Changing a nanobody's interface with Cmr5

The target is Cmr5, a CRISPR type III-B/RAMP module-associated protein from Bacillota, possibly just one domain of it.

Target sequence: MKITIEMSEVAYEIAKKVYSGKHTRTEGKIEINKITGMNEGSAQAFITIFLAMMNGEVYKRAFNNETNRLLFERIKRDFGNEYYIKALDAAQQHVYYYSTLDKGNLVGLQSIINEMRS

Starting nanobody: QVQLVESGGGLVQAGGSLRLSCAASRRASVFNWMAWFRQAPGKEREFVAKILSYIDYTTYGDSVKGRFTISRDNAEYLVYLQMDSLKPEDTAVYYCAARVRPGVGNSPEYYDYWGQGTQVTVSS

Backbone model:
Amino acid sequence: MKITIEMSEVAYEIAKKVYSGKHTRTEGKIEINKITGMNEGSAQAFITIFLAMMNGEVYKRAFNNETNRLLFERIKRDFGNEYYIKALDAAQQHVYYYSTLDKGNLVGLQSIINEMRS
Amino acid sequence: QVQLVESGGGLVQAGGSLRLSCAASRRASVFNWMAWFRQAPGKEREFVAKILSYIDYTTYGDSVKGRFTISRDNAEYLVYLQMDSLKPEDTAVYYCAARVRPGVGNSPEYYDYWGQGTQVTVSS
């Protein structure tokens, strides 16, 4: 299933409710699926990735480049520079994690990280 | 059985304002999206604005951003479109629509219920 940028915009708003405690992770997953049609596995991954970004922690599943840009931009907009740096650190850890697995590169994500840190 | 009824259309001078209302005959909480579309003579239906039924999220068509505001009455079946800084190009029949099916697309075919429309005419 293809995840569009508008699906990710809605998912981000719901993930913020999970972060704030207004929704459980399960409630957030169900809501993203119900509203956007993003499958439940992808919805769960979206929430996990967002929360990892907010904590500067590694995550193990990737989204497309448009969604990665959205997440960095929206985190900066809504939570400020400290959390923006944490999100970029989390994504850098993901790039390193991915490089240990299947011999492919996350060239697009690495490029986005480099651009946004400059 | 869902019926959507628009009201508030009319004639207004360029630069003026108008507020449209959409009343749903049944539970608005069962809809994912409520939206406004418009259709000018000889043109296809154009997406204007949409609002989620139970979180604060709105989006707008590029031609109306900054001039139009979609809103709803909390926990009720009313959706509003506040139209400011009106231009003759805004002249159209405006339709209220509701979407139950999952998804985020703005194409008219993804909307499940439609009102009959209200005419807005903006004179120069």

Numbering is sequential along each chain, with no antibody scheme. Every structure and effect here comes from computer prediction, and none is measured.

The starting design sits across two target helices. The binder's Trp33 bridges target Val10 and Ile35, while Asn32 and Gly103 hydrogen-bond to the backbone of target Lys34 and Ile35, respectively. In CDR2, Lys50 forms a salt bridge with target Glu6, and Tyr57 lies along target Glu9, Val10 and Glu13. In CDR3, Val104 rests against target Glu6, Met7 and Thr36. Each variant is built on, and compared with, the best design so far, called the incumbent.

1. Modeling suggests that P102I costs the binder much of its affinity. Pro102 in CDR3 rests against target Lys34, but with isoleucine no reliable pose emerges. A bulky, branched side chain may fit this turn poorly.

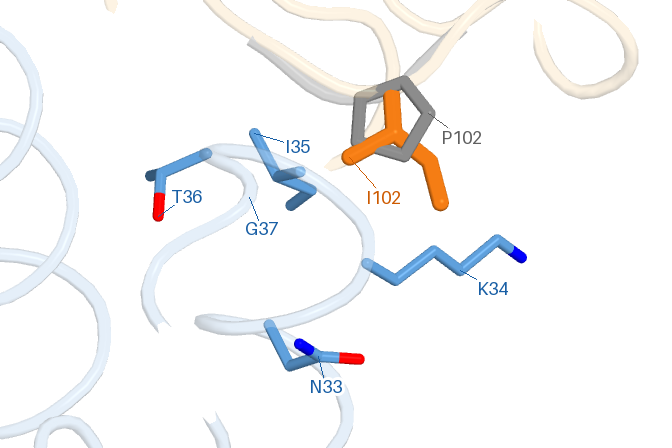
P102I near target Lys34, Ile35 and Thr36, with the old side chain gray, the new one orange and target residues blue. Dashes in these pictures mark polar contacts in a single prediction; the text goes by what most predictions agree on, which may be fewer bonds.

2. I55V is a predicted gain for binding and becomes the incumbent. The shorter CDR2 side chain keeps target Glu13 and Lys17 and adds Ile14. The binder's Leu52 also reaches target Val10, although Tyr57 loses its hydrogen bond to target Glu9. One carbon fewer may let the loop settle closer.

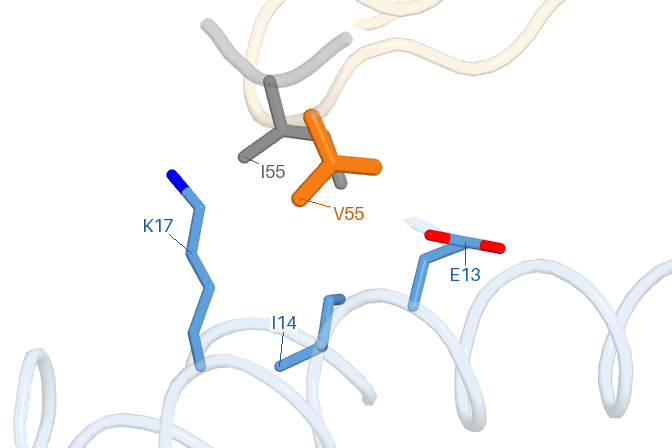
I55V beside target Glu13, Ile14 and Lys17.

3. The M34I, L52A, Y54T, P102S variant is predicted to bind more strongly, and all four changes carry forward. Ser102 replaces proline's packing with a hydrogen bond to target Lys34's backbone, and Trp33 gains one to target Ile35's backbone. Thr54 gives up tyrosine's broad packing and its bond to target His23, but keeps a backbone bond to target Lys17 and adds a hydrogen bond to Glu31. Ala52 drops leucine's contacts with target Val10 and Ile35, while binder position 34 stays off the interface. Trading bulk for hydrogen bonds may help, but no single change can be credited.

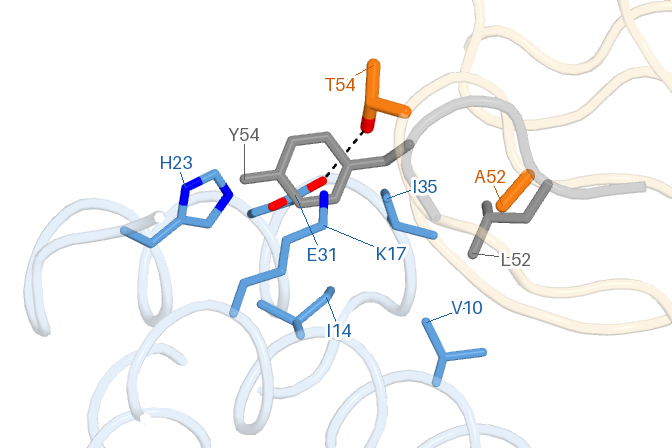
Y54T and L52A with target Val10, Lys17, His23, Glu31 and Ile35.

4. When A28L and V30D are modeled together, the complex is stabilized, making this the incumbent. Neither CDR1 position holds a steady target contact before or after, though the binder's Val55 exchanges target Lys17 for Glu31. The contacts do not explain the gain.

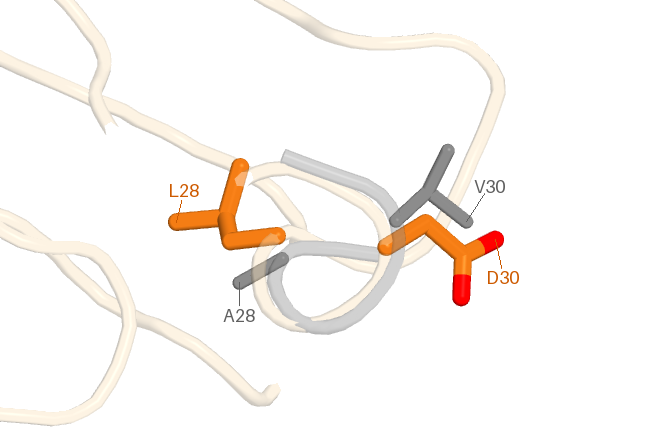
V30D and A28L, with no target residue close enough to draw.

5. With A52L, S102P, G105D and S107G, the modeled binder loses affinity, so the incumbent stays. Leu52 regains target Val10 and Ile35, but Pro102 cannot make serine's bond to target Lys34's backbone, and Trp33 loses its bond to target Ile35. Binder positions 105 and 107 make no steady contact. The restored packing seems a poor trade for those bonds.

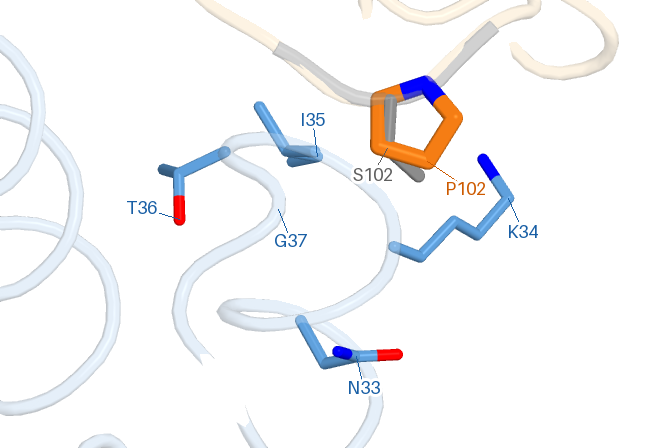
S102P near target Lys34, Ile35 and Thr36.

6. K50S with G103P is a large predicted loss for binding. Ser50 cannot form the salt bridge to target Glu6. Pro103 loses glycine's backbone bond to target Ile35 and only grazes Thr36, consistent with proline having no amide hydrogen to donate. Either change could be responsible.

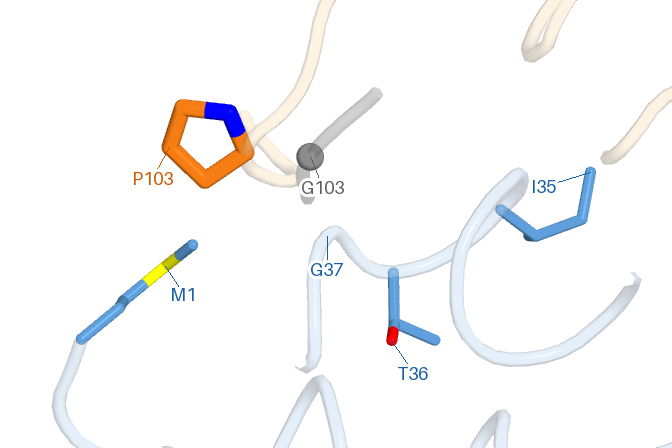
G103P beside target Ile35, Thr36 and Gly37.

7. The W33E, S53D, T54H, S102F variant is expected to bind far more weakly than the incumbent. It has no dependable pose. Replacing Trp33 with a charge removes hydrophobic cover from target Val10 and Ile35, a plausible cause, but the hydrogen-bonding side chains of the binder's Thr54 and Ser102 go too.

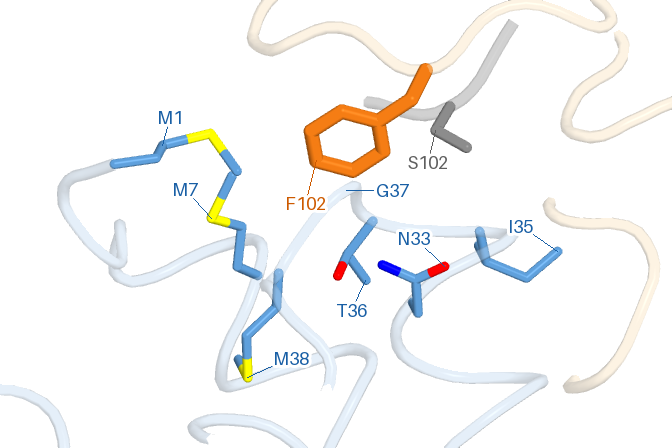
S102F, overlaid on the earlier pose, near target Met7, Asn33, Ile35 and Thr36.

8. When Y57A is modeled, the complex is strongly destabilized. Tyr57 hydrogen-bonds to target Glu6 and lies across Glu6, Glu9 and Val10, whereas alanine reaches only Val10. The binder's Val55 and Ser102 lose contacts as well, suggesting that the ring steadies the wider interface.

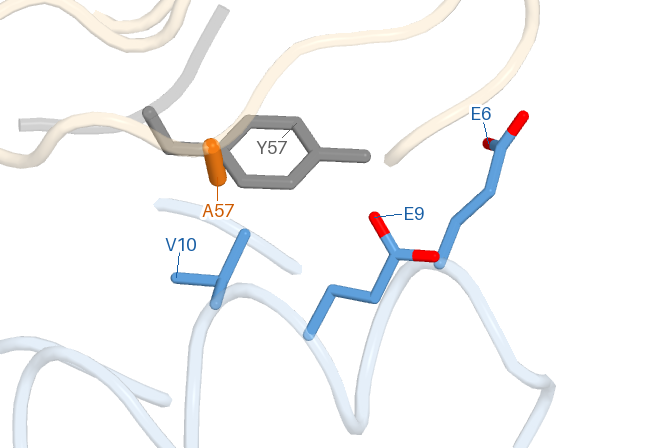
Y57A facing target Glu6, Glu9 and Val10.

9. Modeling points to a steep drop in affinity with S29G, S53H, Y57K and T59A. No credible pose is found. The binder's Ser29, Ser53 and Thr59 only skim the target, so given Y57A, losing the tyrosine is the leading suspect.

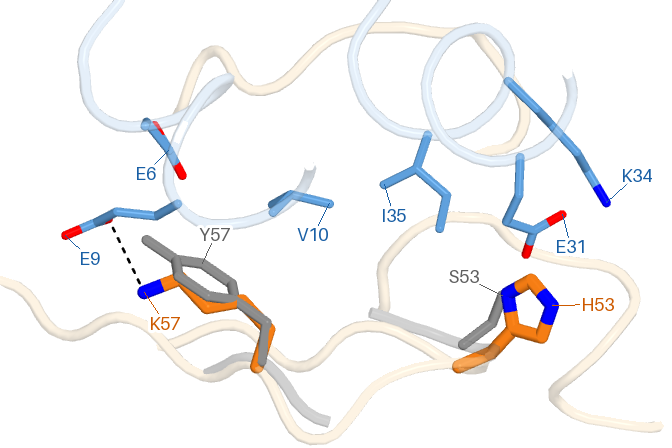
Y57K and S53H with target Glu6, Glu9, Val10, Glu31 and Ile35.

10. S53N with G103F is a major loss for predicted binding. Asn53 loses serine's faint touch on target Ile35. Phe103 forfeits the backbone bond to that residue and merely brushes it and Thr36, while the binder's Val104 comes off target Met7. The close backbone approach probably leaves little room for a side chain at 103.

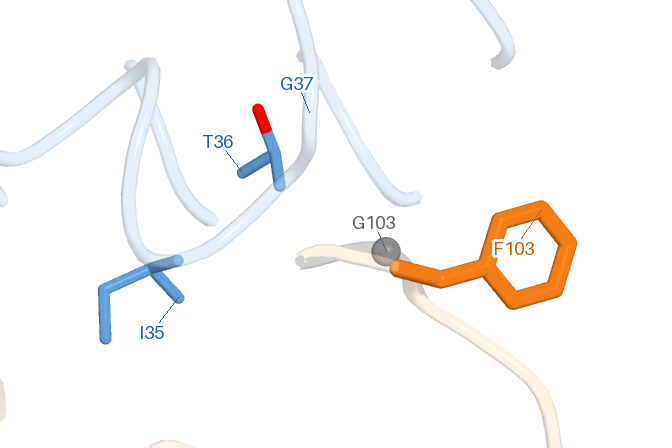
G103F beside target Ile35, Thr36 and Gly37.

11. The V55L variant is a weaker binder than the incumbent in the prediction. Leucine keeps target Ile14 but touches Glu13 instead of Glu31, and the binder's Tyr57 shifts from packing on target Glu6 toward a hydrogen bond with Glu9. As with isoleucine, the extra carbon may displace CDR2.

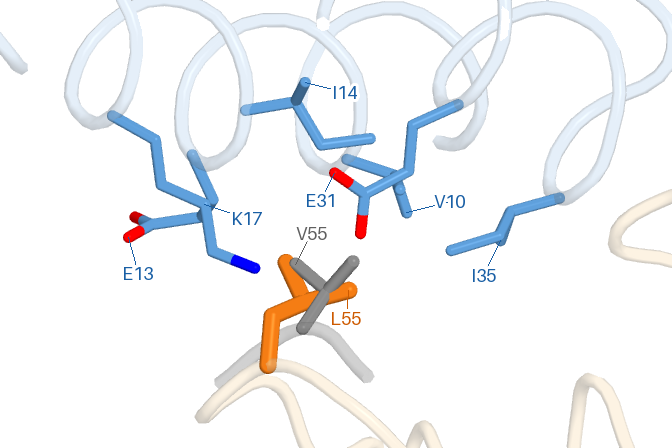
V55L among target Glu13, Ile14, Lys17 and Glu31.

12. When N32D, T54V, Y57I and G103K are modeled, the complex is severely destabilized. The variant has no trustworthy placement. All four original residues hydrogen-bond to the target, at Lys34, Glu31, Glu6 and Ile35 respectively, so the blame cannot be apportioned.

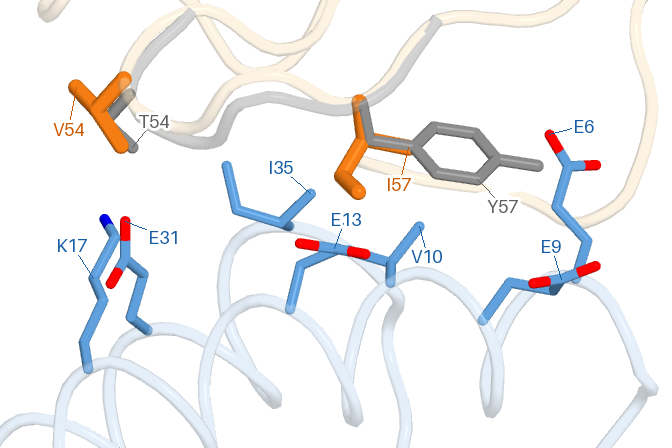
Y57I and T54V, overlaid on the earlier pose, with target Glu6, Val10, Lys17 and Glu31.

13. Modeling suggests that A52S lowers affinity. Both residues only graze target Ile35, yet the binder's Trp33 and Ser102 lose their bonds to the target backbone, and Val55 leaves target Glu31. A hydroxyl beside this hydrophobic patch may unsettle its neighbors.

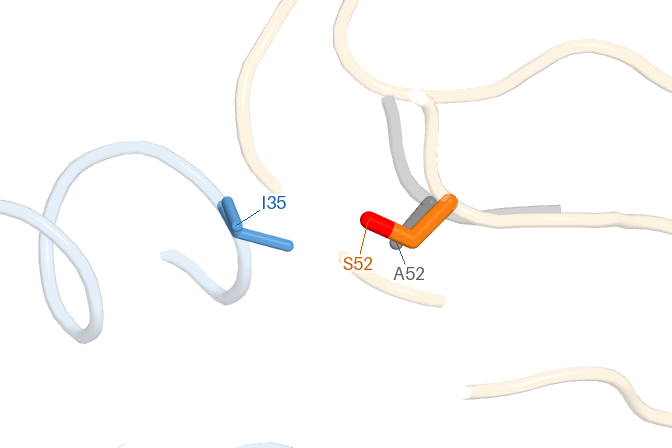
A52S next to target Ile35.

14. D56E is predicted to be about neutral for binding, and the incumbent stays. Either acid makes only glancing contact with target Glu13, so the added length probably has little to act on.

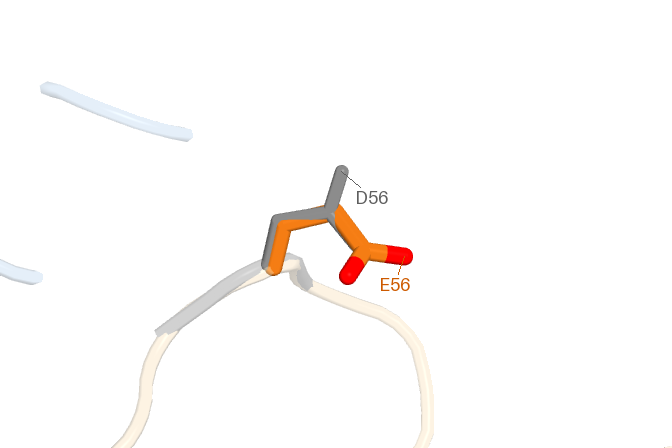
D56E, with no target residue close enough to draw.

15. The V55I, R101E, S102P, V104I variant is computed to be a weaker binder. Ile104 adds target Val10 to valine's contacts, Ile55 swaps target Glu31 for Lys17, and Glu101 just reaches target Lys34. Pro102 again loses serine's hydrogen bond, and Gly103's backbone bond moves from target Ile35 to Lys34. That CDR3 shift may outweigh the added packing, though Ile55 has already fared worse than valine.

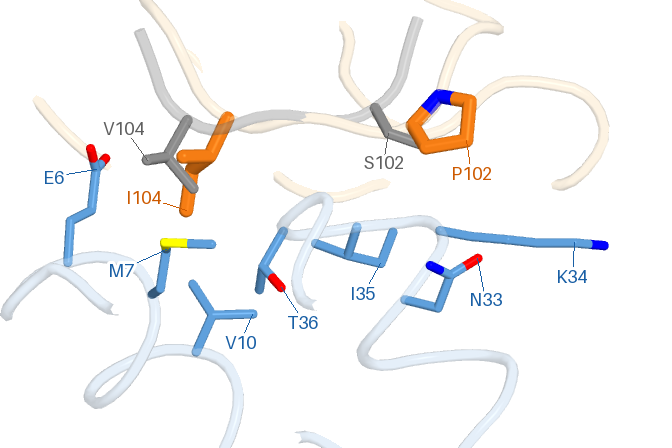
V104I and S102P with target Glu6, Met7, Val10, Lys34 and Thr36.

16. When Y57R is modeled, the complex is greatly destabilized. Arginine forms a salt bridge with target Glu9 and packs against Glu9 and Val10, but abandons tyrosine's packing and hydrogen bond at Glu6. Even on this acidic helix, a complementary charge apparently cannot replace the ring and its hydroxyl.

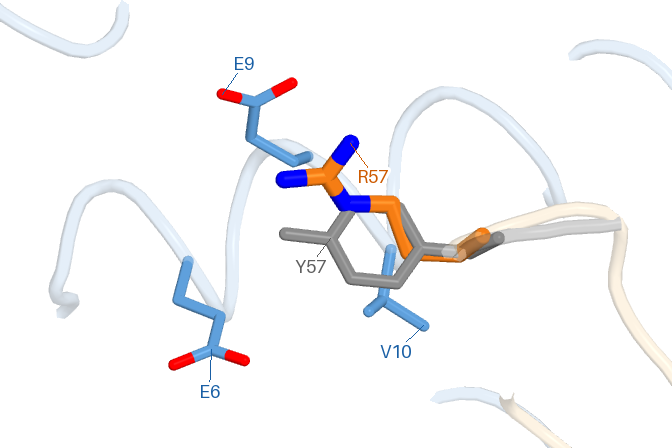
Y57R facing target Glu6, Glu9 and Val10.

17. With N32K, Y57I, S102T and V104Y, modeled affinity falls sharply. No convincing pose remains. The changes replace both binder side chains that bond to target Lys34, remove Tyr57 and put a large ring where valine fits against target Met7 and Thr36. Any of these could contribute.

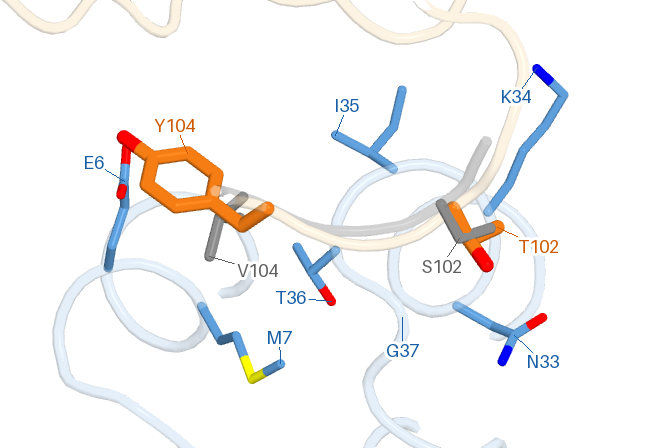
V104Y and S102T, overlaid on the earlier pose, with target Glu6, Met7, Lys34 and Thr36.

The best design overall is variant 4, carrying A28L, V30D, M34I, L52A, Y54T, I55V and P102S. Its predicted binding is far better than the start's, and its interface is modeled with confidence.

Final sequence: QVQLVESGGGLVQAGGSLRLSCAASRRLSDFNWIAWFRQAPGKEREFVAKIASTVDYTTYGDSVKGRFTISRDNAEYLVYLQMDSLKPEDTAVYYCAARVRSGVGNSPEYYDYWGQGTQVTVSS

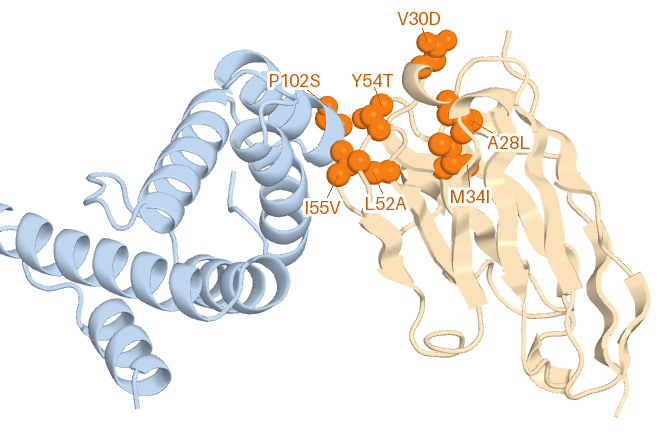
The final complex, with the target pale blue, the binder pale orange and side chains that differ from the start as orange spheres.

The predictions favor a binder that covers target Val10 and Ile35 while hydrogen-bonding to the backbone of target Lys34 and Ile35. The binder's Trp33 supplies the aromatic cover, and it shares the bonding with polar Asn32, small Ser102 and side-chain-free Gly103. Elsewhere, binder Lys50 pairs with target Glu6, Thr54 bonds to target Lys17 and Glu31, and compact Val104 meets target Met7 and Thr36. Support for these choices comes from contacts and mostly grouped changes.

Single changes give firmer evidence on the binder: tyrosine at 57 against target Glu6, Glu9 and Val10, valine at 55 against target Ile14, and alanine over serine at 52. Position 56 accepts either acid. The predictions argue against bulk at 102 or 103, a longer side chain at 55, and giving up Tyr57, even for a salt bridge.